# Mutating a nanobody against a Streptomyces DUF4279 protein

The target was a DUF4279 domain-containing protein from Streptomyces, possibly a single domain of it: MSLVVKGHDLDPDTVTSKLDLQPTGTRSPGHSRWGSPADINGEWRLRCDERSTRRFSEQLETILTAVEPHSKDLIELLANDISVTLTIRGYVDNDSQIILTPEEIRRVARLGIPVVFAPSTSER

The starting nanobody, numbered sequentially along its chain, was: EVQLVESGGGLVQPGGSLRLSCAASGFSVSSNYMHWVRQAPGKGLEWIGRISPQGSPRYAPSLKSLVTISRDNSKNTLYLQMNSLRAEDTATYYCVRIYITSDGQLGDHWGQGTTVTVSS

In silico complex, binder last:
């Protein structure tokens, strides 16, 4: 799963500075290696176990611990038309199910950001 | 081997103060995001605060005036100072490392925890 911050003019270094939090990956806005997509969004990302080698609950615990300190800043980014999402891919613990405890649901809700369930056939 | 060992827990009277320690090995506390998290009996995990690699602390708003996170880089040790303790501060306190793996993913390491009991 990932926390994803993106926008058409987003400088990922600005997100790093605002959050005081290093990302696992970034993409600069407007830049393409092949020179043609006019709208490459800037992106700042925290990834946790995209290979599904850990249980869903363990991935969630890791990313919540990292992100909960920053919920106010994430809400401010949303208020400024920056996309902020917690993205959950369509696989868990070698099982087709995603199971959230009531406490996990409350912790996710306190982030104040959208949760996205992405199809397993989507790109990374 | 990464290890995190919390200590300094115990029984304390309401209104008292306590300093918890987290001795780290296998990595430098000064190069990682270091967190304190607690769990009261029968409750969920509650984030207390963290210190960045640059030494910049952040705290839960409800605890901001009651706690201080510090570190001693020469001892590779993280500290949590708690003041004005109340019964609701009774919990197991965990030291948590947040880091990025060599293949670009979030990882974490948890200590075993140290128990604080606030009781008259």
């Amino acid at each position: 799963m990932s926390l994803v911050v993106k926008g058409h003019d987003l400088d990922p270094d600005t997100v790093t500075s605002k959050l005081d939090l290093q990302p696992t990956g970034t993409r600069s806005p407007g830049h393409s290696r092949w020179g043609s997509p006019a709208d490459i969004n800037g992106e700042w990302r925290l990834r946790c176990d995209e290979r599904s080698t850990r249980r869903f609950s363990e991935q969630l615990e890791t990313i919540l611990t990292a992100v909960e300190p920053h919920s106010k800043d994430l809400i401010e980014l949303l208020a400024n038309d920056i996309s902020v999402t917690l993205t959950i891919r369509g696989y868990v613990d070698n099982d087709s199910q995603i199971i959230l405890t009531p406490e996990e649901i409350r912790r996710v809700a306190r982030l104040g950001i959208p949760v996205v369930f992405a199809p397993s056939t989507s790109e990374r | 081997e990464v290890q995190l060992v919390e200590s300094g827990g115990g029984l304390v009277q309401p209104g008292g103060s306590l300093r918890l320690s987290c001795a780290a090995s296998g990595f430098s506390v000064s190069s990682n995001y270091m967190h304190w998290v607690r769990q009261a009996p029968g409750k969920g995990l509650e984030w207390i605060g963290r210190i960045s690699p640059q030494g910049s602390p952040r705290y839960a708003p409800s605890l901001k005036s009651l706690v201080t996170i510090s570190r001693d880089n020469s001892k590779n040790t993280l500290y949590l100072q708690m003041n004005s303790l109340r019964a609701e501060d009774t919990a197991t306190y965990y030291c948590v490392r947040i880091y990025i793996t060599s293949d670009g993913q979030l990882g974490d390491h948890w200590g075993q925890g140290t128990t604080v009991t606030v009781s008259s």

All structures and binding effects described here were predicted by computation, not measured in a laboratory.

## 1. R50->K + S56->D + I100->L

In the binder's CDR2, R50 formed a salt bridge with target D20 and hydrogen-bonded to its backbone, while S56 also bonded to D20. In CDR3, I100 rested on target Q22 and T24.

Think of these mutations as a large downgrade to predicted binding. The mutant could not be placed reliably on the target. An aspartate beside target D20 may have caused repulsion, though any of the changes could have contributed. The starting design remained the incumbent.

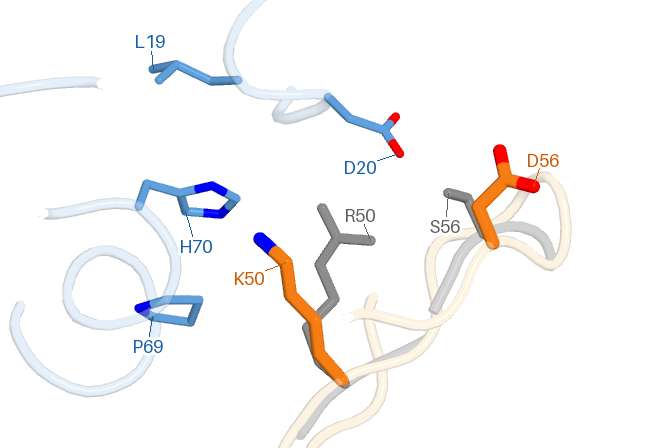
R50->K + S56->D laid onto the incumbent's pose near target L19, D20, P69 and H70, with old side chains gray, new ones orange and target residues blue. Dashes in these pictures mark polar contacts in a single prediction; some don't hold up in repeat predictions, and the text doesn't count them.

## 2. D103->P + L106->I

In CDR3, D103 formed a salt bridge with target R51. Binder L106 nestled among target T24, L46, C48 and I63, and its backbone hydrogen-bonded to that of R47.

Adding this pair to the binder was expected to make binding much weaker, and it was dropped. No dependable pose emerged. Proline removed a charge and isoleucine moved a branch closer to the backbone, so either might have unsettled the loop.

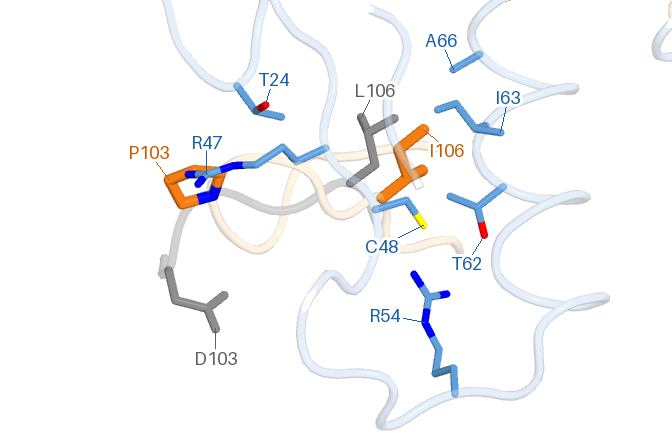
L106->I + D103->P overlaid on the incumbent's pose near target T24, R47, C48 and I63.

## 3. S52->R + R58->L + L106->F

In CDR2, S52 only grazed target D20, whereas R58 hydrogen-bonded to the target's K18 and L19 backbones, lay against and bonded to H70, and paired with acidic D73. Binder L106 occupied the patch around target L46 and I63.

The modelled interface after these mutations was plausibly less stable, so the incumbent stayed. The new geometry was uncertain, but leucine cannot supply arginine's polar bonds, and phenylalanine may have crowded the patch.

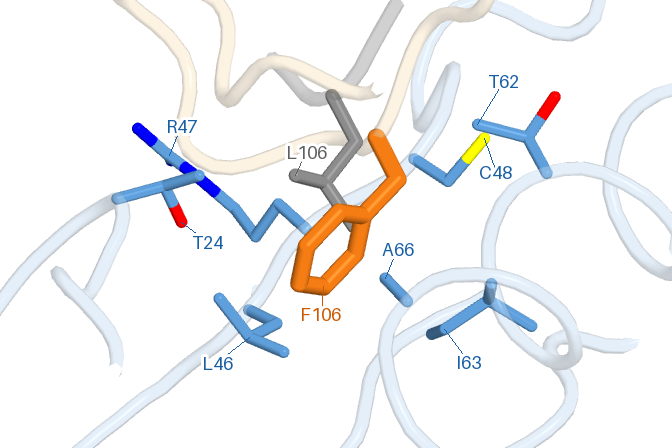
L106->F superimposed on the incumbent's pose among target T24, L46, C48 and I63.

## 4. R50->L + S52->E + G107->V

Binder R50 bonded to target D20, with S52 at the edge of contact. In CDR3, G107 brushed target T62.

With these mutations, the binder appeared in the prediction to bind far less tightly, and none was kept. No trustworthy structure resulted. Removing a positive charge and adding a negative one near target D20 was a likely cost, although valine could also have strained CDR3.

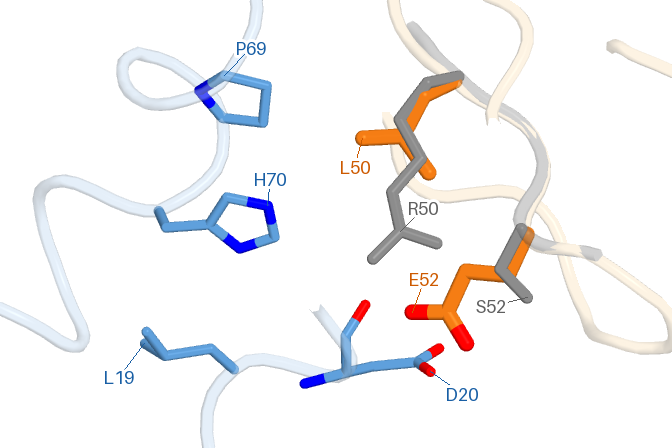
R50->L + S52->E laid onto the incumbent's pose near target L19, D20, P69 and H70.

## 5. G104->Y + Q105->P

In CDR3, G104 lightly touched target T24 and R47, while Q105 lay against target D49 and hydrogen-bonded to its backbone.

For this mutant, predicted affinity declined sharply, leaving the incumbent in place. Its contacts could not be assigned. Trading flexible glycine for a bulky ring, next to a rigid proline, may have distorted the loop leading into binder L106.

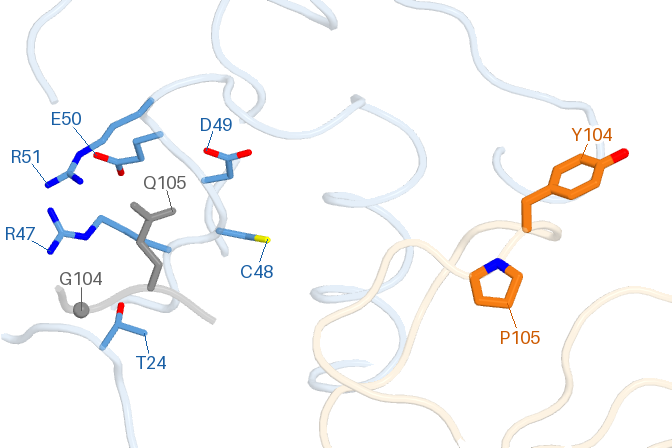
Q105->P + G104->Y overlaid on the incumbent's pose near target T24, R47, C48 and D49.

## 6. Q105->Y + D108->Q

Binder Q105 contacted target D49. Further along CDR3, D108 formed a salt bridge with target R54 and both touched and hydrogen-bonded to T62.

Think of this pair as an upgrade to predicted binding, and the mutant as the new incumbent. Binder Y105 spread across target R47, C48 and D49, while Q108 kept the T62 contacts and reached target E61. The added packing may have outweighed losing the salt bridge, the D49 hydrogen bond and binder L106's contact with target C48.

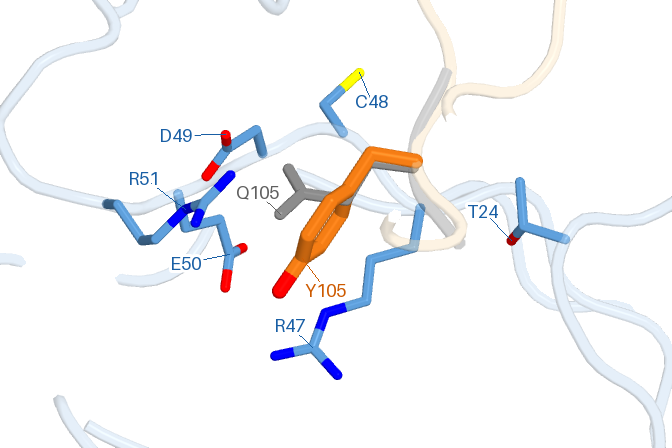
Q105->Y beside target R47, C48 and D49.

## 7. D103->G + Y105->H

Binder D103 paired with target R51, and Y105 covered target R47 through D49.

Adding these CDR3 mutations was predicted to make binding far weaker, so neither was retained. No convincing pose was found. Glycine removed the salt-bridging group and may have loosened the loop, while the smaller, more polar histidine perhaps packed less well than tyrosine.

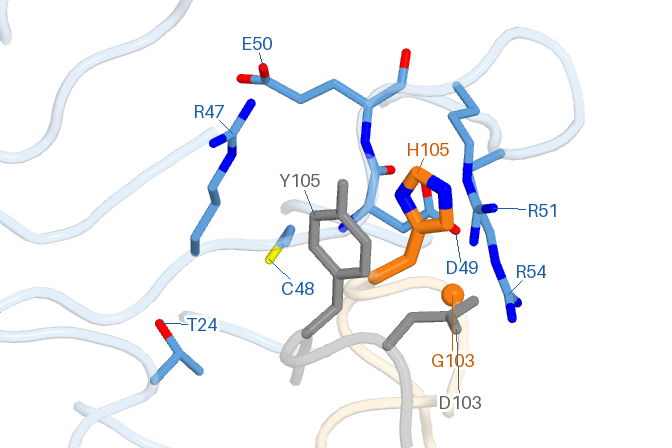
Y105->H + D103->G superimposed on the incumbent's pose near target R47, D49 and R51.

## 8. Q54->R + G107->M

Both binder residues sat at the margins, with CDR2's Q54 just reaching target D20 and CDR3's G107 just reaching target T62.

The computed interface after this pair was plausibly less stable, and the incumbent stood. Binder R54 found no lasting partner despite the nearby acid, while M107 leaned on the target's R54. These contacts did not explain the decline, though the loop may have depended on glycine's flexibility.

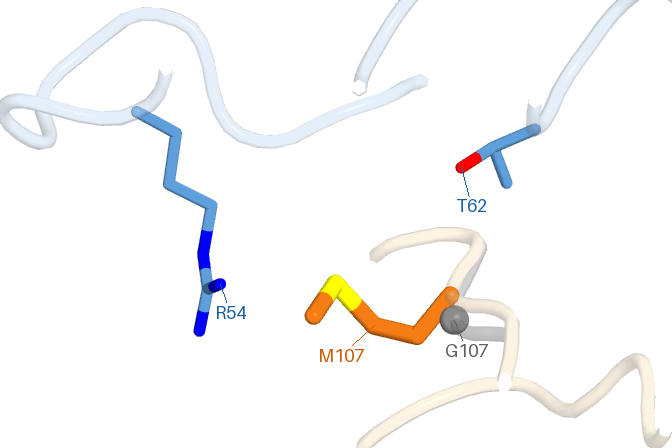
G107->M near target R54 and T62.

## 9. Y33->F + I100->V

In CDR1, Y33 lay against target D20 and L21 and hydrogen-bonded to the D20 and Q22 backbones. Binder I100 touched target Q22 and T24.

With this pair, the modelled binder appeared to bind much less tightly and was set aside. F33 kept its packing but, lacking a hydroxyl, lost the hydrogen bonds, and V100 reached only target T24. Binder L45 gained contact with target E61 as Q108 lost it, and binder R58 released the target's K18 backbone. A looser hold around target Q22 probably contributed.

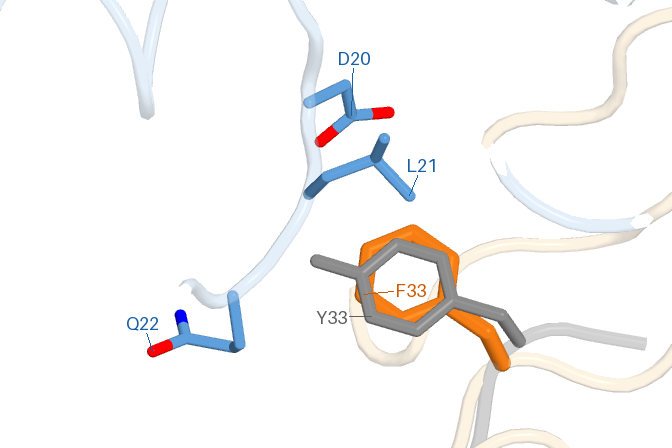
Y33->F beside target D20, L21 and Q22.

## 10. R50->Q + G104->Y + Y105->T

In the incumbent, R50 bonded to the target's L19 backbone, paired with D20 and touched P69. Binder G104 skimmed target T24 and R47, and Y105 covered target R47 through D49.

For this mutant, computed affinity declined steeply, and nothing was carried forward. Without a reliable pose the cause was unclear. Lost charge, a stiffer loop and reduced packing were all candidates.

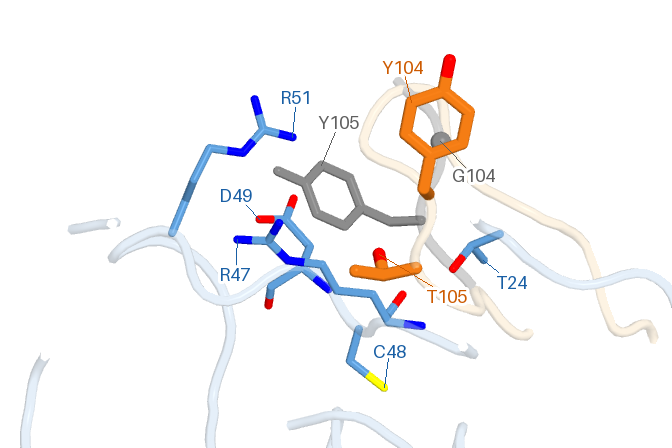
Y105->T + G104->Y laid onto the incumbent's pose near target T24, R47, C48 and D49.

## 11. Q54->S + P57->L

In CDR2, Q54 made only glancing contact with target D20, and P57 had no consistent partner.

Think of these mutations as a predicted upgrade to binding, and both passed into the incumbent. Binder S54 hydrogen-bonded to target D20, suggesting that a short polar side chain fitted well there. L57 stayed out of steady contact, but binder R58 gained packing and a backbone bond with target P69, while binder R50 lost its salt bridge. Removing proline may have let CDR2 settle differently, though neither mutation was tested alone.

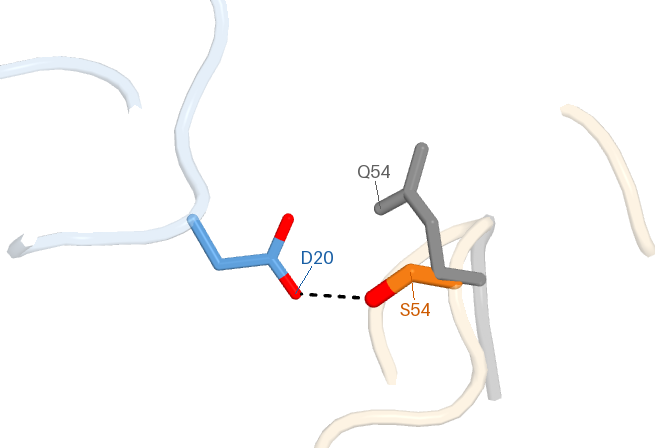
Q54->S beside target D20.

## 12. G107->Q + Q108->Y

These CDR3 neighbors both faced target T62, which G107 grazed and Q108 held through packing and a hydrogen bond.

Adding the pair was expected to make binding much weaker, so the incumbent was unchanged. The mutant's placement was uncertain. Enlarging both side chains may have overfilled the space beside the target helix.

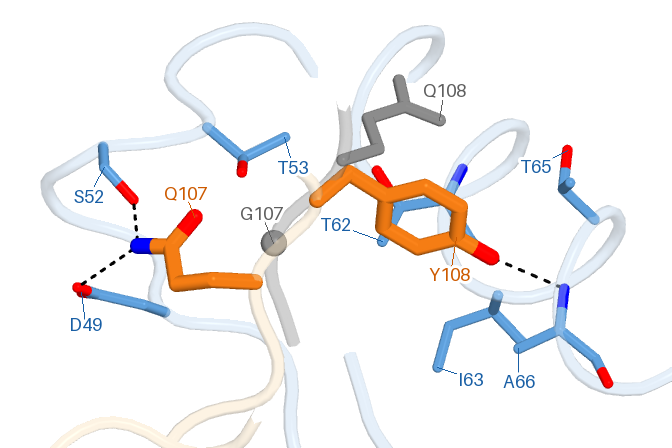
Q108->Y + G107->Q near target T62, I63, T65 and A66.

## 13. Y33->W + Y105->I + Q108->S

Binder Y33 rested on target D20 and L21 and bonded to the Q22 backbone. In CDR3, Y105 covered target R47 through D49, and Q108 engaged target T62.

The predicted interface after these mutations was plausibly more stable, and the mutant became the incumbent. W33 bonded to the target's D20 backbone and lay against L21 and Q22. I105 retained target C48 and D49, and S108 preserved the T62 contacts. Binder V96, I98 and L106 gained contact with target T65, A66 and T62 respectively, although L106 left T24. Smaller CDR3 side chains may have allowed a closer fit to the helix, while tryptophan still offered both a ring and a hydrogen-bond donor.

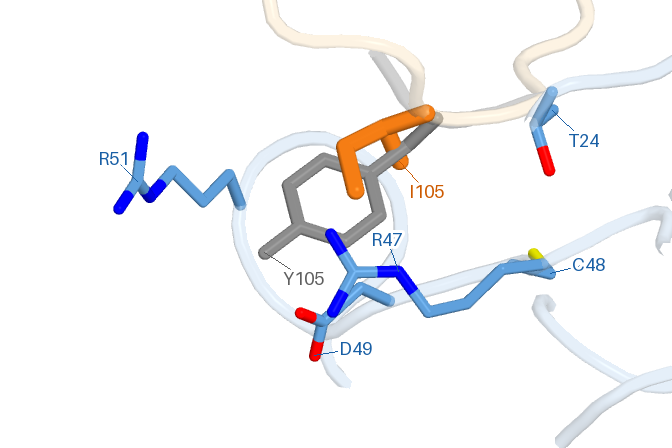
Y105->I beside target R47, C48 and D49.

## 14. S56->K + V96->N

Binder S56 now scarcely reached target D20, while V96, at the base of CDR3, sat against target T65.

With this pair, the binder appeared in the model to bind far less tightly and was discarded. K56 lay against target D20 without forming a salt bridge, and N96 nearly lost target T65. Replacing nonpolar packing with a polar amide may have been costly, with little compensation from lysine.

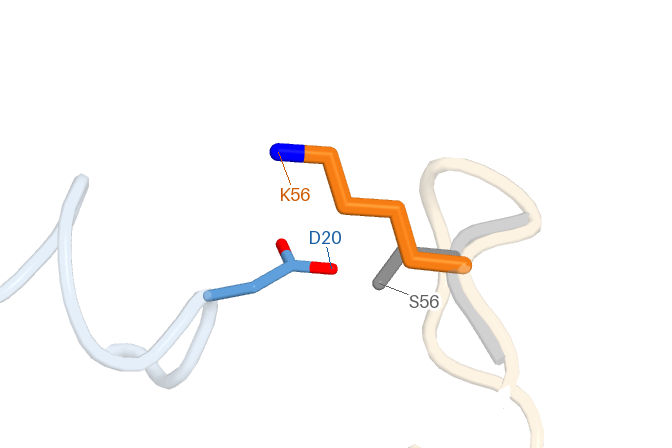
S56->K beside target D20.

## 15. R58->H + D103->S

Binder R58 bonded to the target's K18 and P69 backbones and to H70, lay against P69 and H70, and formed a salt bridge with D73. Binder D103 no longer had a steady partner.

For this mutant, predicted affinity fell sharply, and the incumbent remained. No clear pose emerged. Histidine, shorter and mostly neutral, probably could not span arginine's network, although an effect of serine on CDR3 could not be excluded.

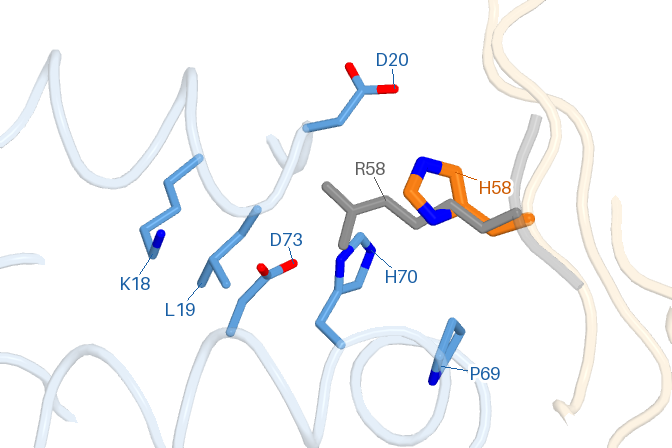
R58->H among target K18, P69, H70 and D73.

## 16. I100->Y + I105->W

In CDR3, I100 touched target Q22 and T24, and I105 touched target C48 and D49.

Think of this pair as a major downgrade to modelled binding, and neither mutation was kept. Y100 covered target Q22 through T24 and L46 and bonded to the Q22 backbone, while W105 stretched across target R47 through R51. Binder R50, R58 and L106 also gained contacts. However, binder W33 and S52 lost their bonds to target D20, and W33 left Q22. The larger rings may have shifted the binder away from more valuable interactions.

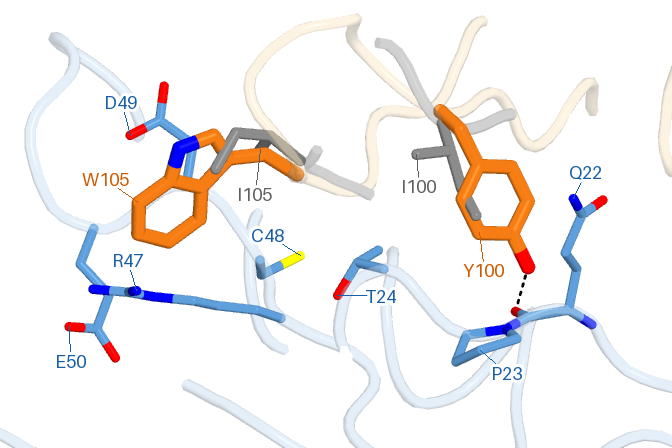
I105->W + I100->Y near target Q22, T24, R47 and D49.

## 17. S31->D + S52->N + G107->N

In CDR1, S31 had no lasting target contact. Binder S52 hydrogen-bonded to target D20, and G107 brushed target T62.

Adding these mutations was predicted to make binding weaker, so they were dropped. D31 found no partner, N52 kept the D20 bond, N107 bonded to target R54, and binder R50 regained its salt bridge. Those gains apparently did not offset binder W33 and S54 losing their bonds to target D20, and V96 leaving target T65.

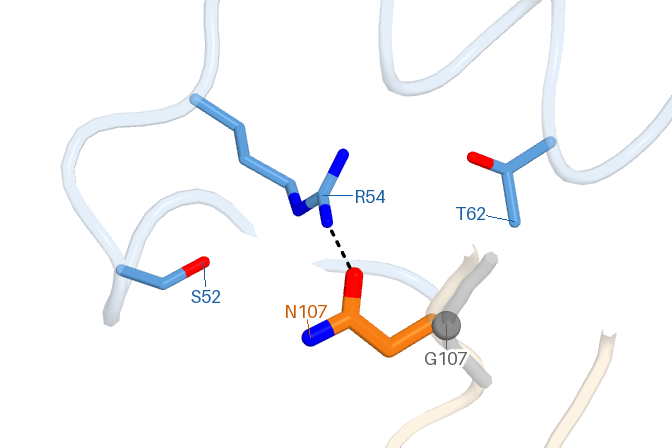
G107->N near target S52, R54 and T62.

## 18. G104->S + I105->P

Binder G104 skimmed target T24 and R47, while I105 rested on target C48 and D49.

With this pair, the computed binder appeared to bind much less tightly, and the incumbent was retained. S104 grazed only target T24, and P105 kept isoleucine's partners. Such similar contacts did not account for the drop, which may have reflected backbone strain.

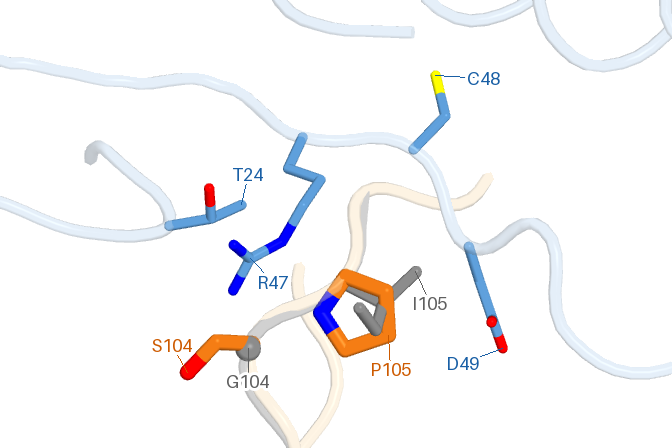
I105->P + G104->S near target T24, R47, C48 and D49.

## The resulting design and what the target favored

Mutant 13 was the best overall, with predicted binding far better than the start. It carried Y33->W + Q54->S + P57->L + Q105->I + D108->S.

Its sequence was: EVQLVESGGGLVQPGGSLRLSCAASGFSVSSNWMHWVRQAPGKGLEWIGRISPSGSLRYAPSLKSLVTISRDNSKNTLYLQMNSLRAEDTATYYCVRIYITSDGILGSHWGQGTTVTVSS

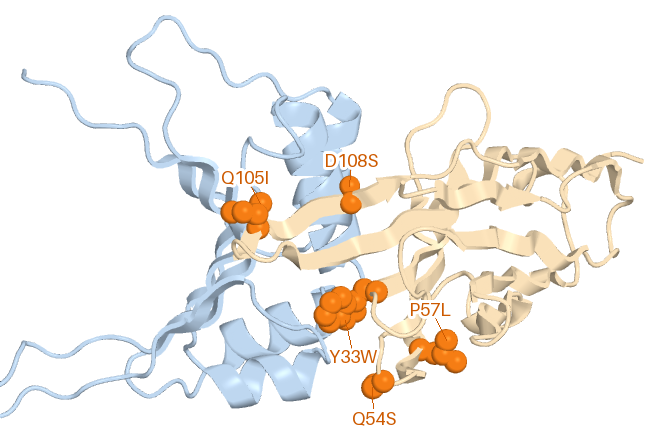
The final complex, with the target pale blue, the binder pale orange and side chains differing from the start as orange spheres.

Because mutations always came in groups, preferences at single positions remained inferences. Around target D20 through Q22, the predictions favored an aromatic hydrogen-bond donor at binder position 33 and small hydroxyl side chains at 52 and 54. They favored a long, positive arginine at 58, linking target K18, P69, H70 and D73.

In CDR3, they favored moderately sized aliphatic residues: V96 and I98 against target T65, I100 against Q22 and T24, I105 against C48 and D49, and L106 among L46, C48, T62 and I63, with its backbone bonded to R47. A small polar residue at binder position 108 suited target T62. Binder H35, W47 and W110 completed the packing along target T65, P69 and E61.

The predictions disfavored mutants that placed acids near target D20, replaced binder R50 or R58, or gave up the glycines at 104 and 107. They also disfavored those with prolines at 103 or 105, or large rings at 100 and 105 together. Extra contacts brought no predicted benefit when the hydrogen bonds around target D20 were lost in exchange.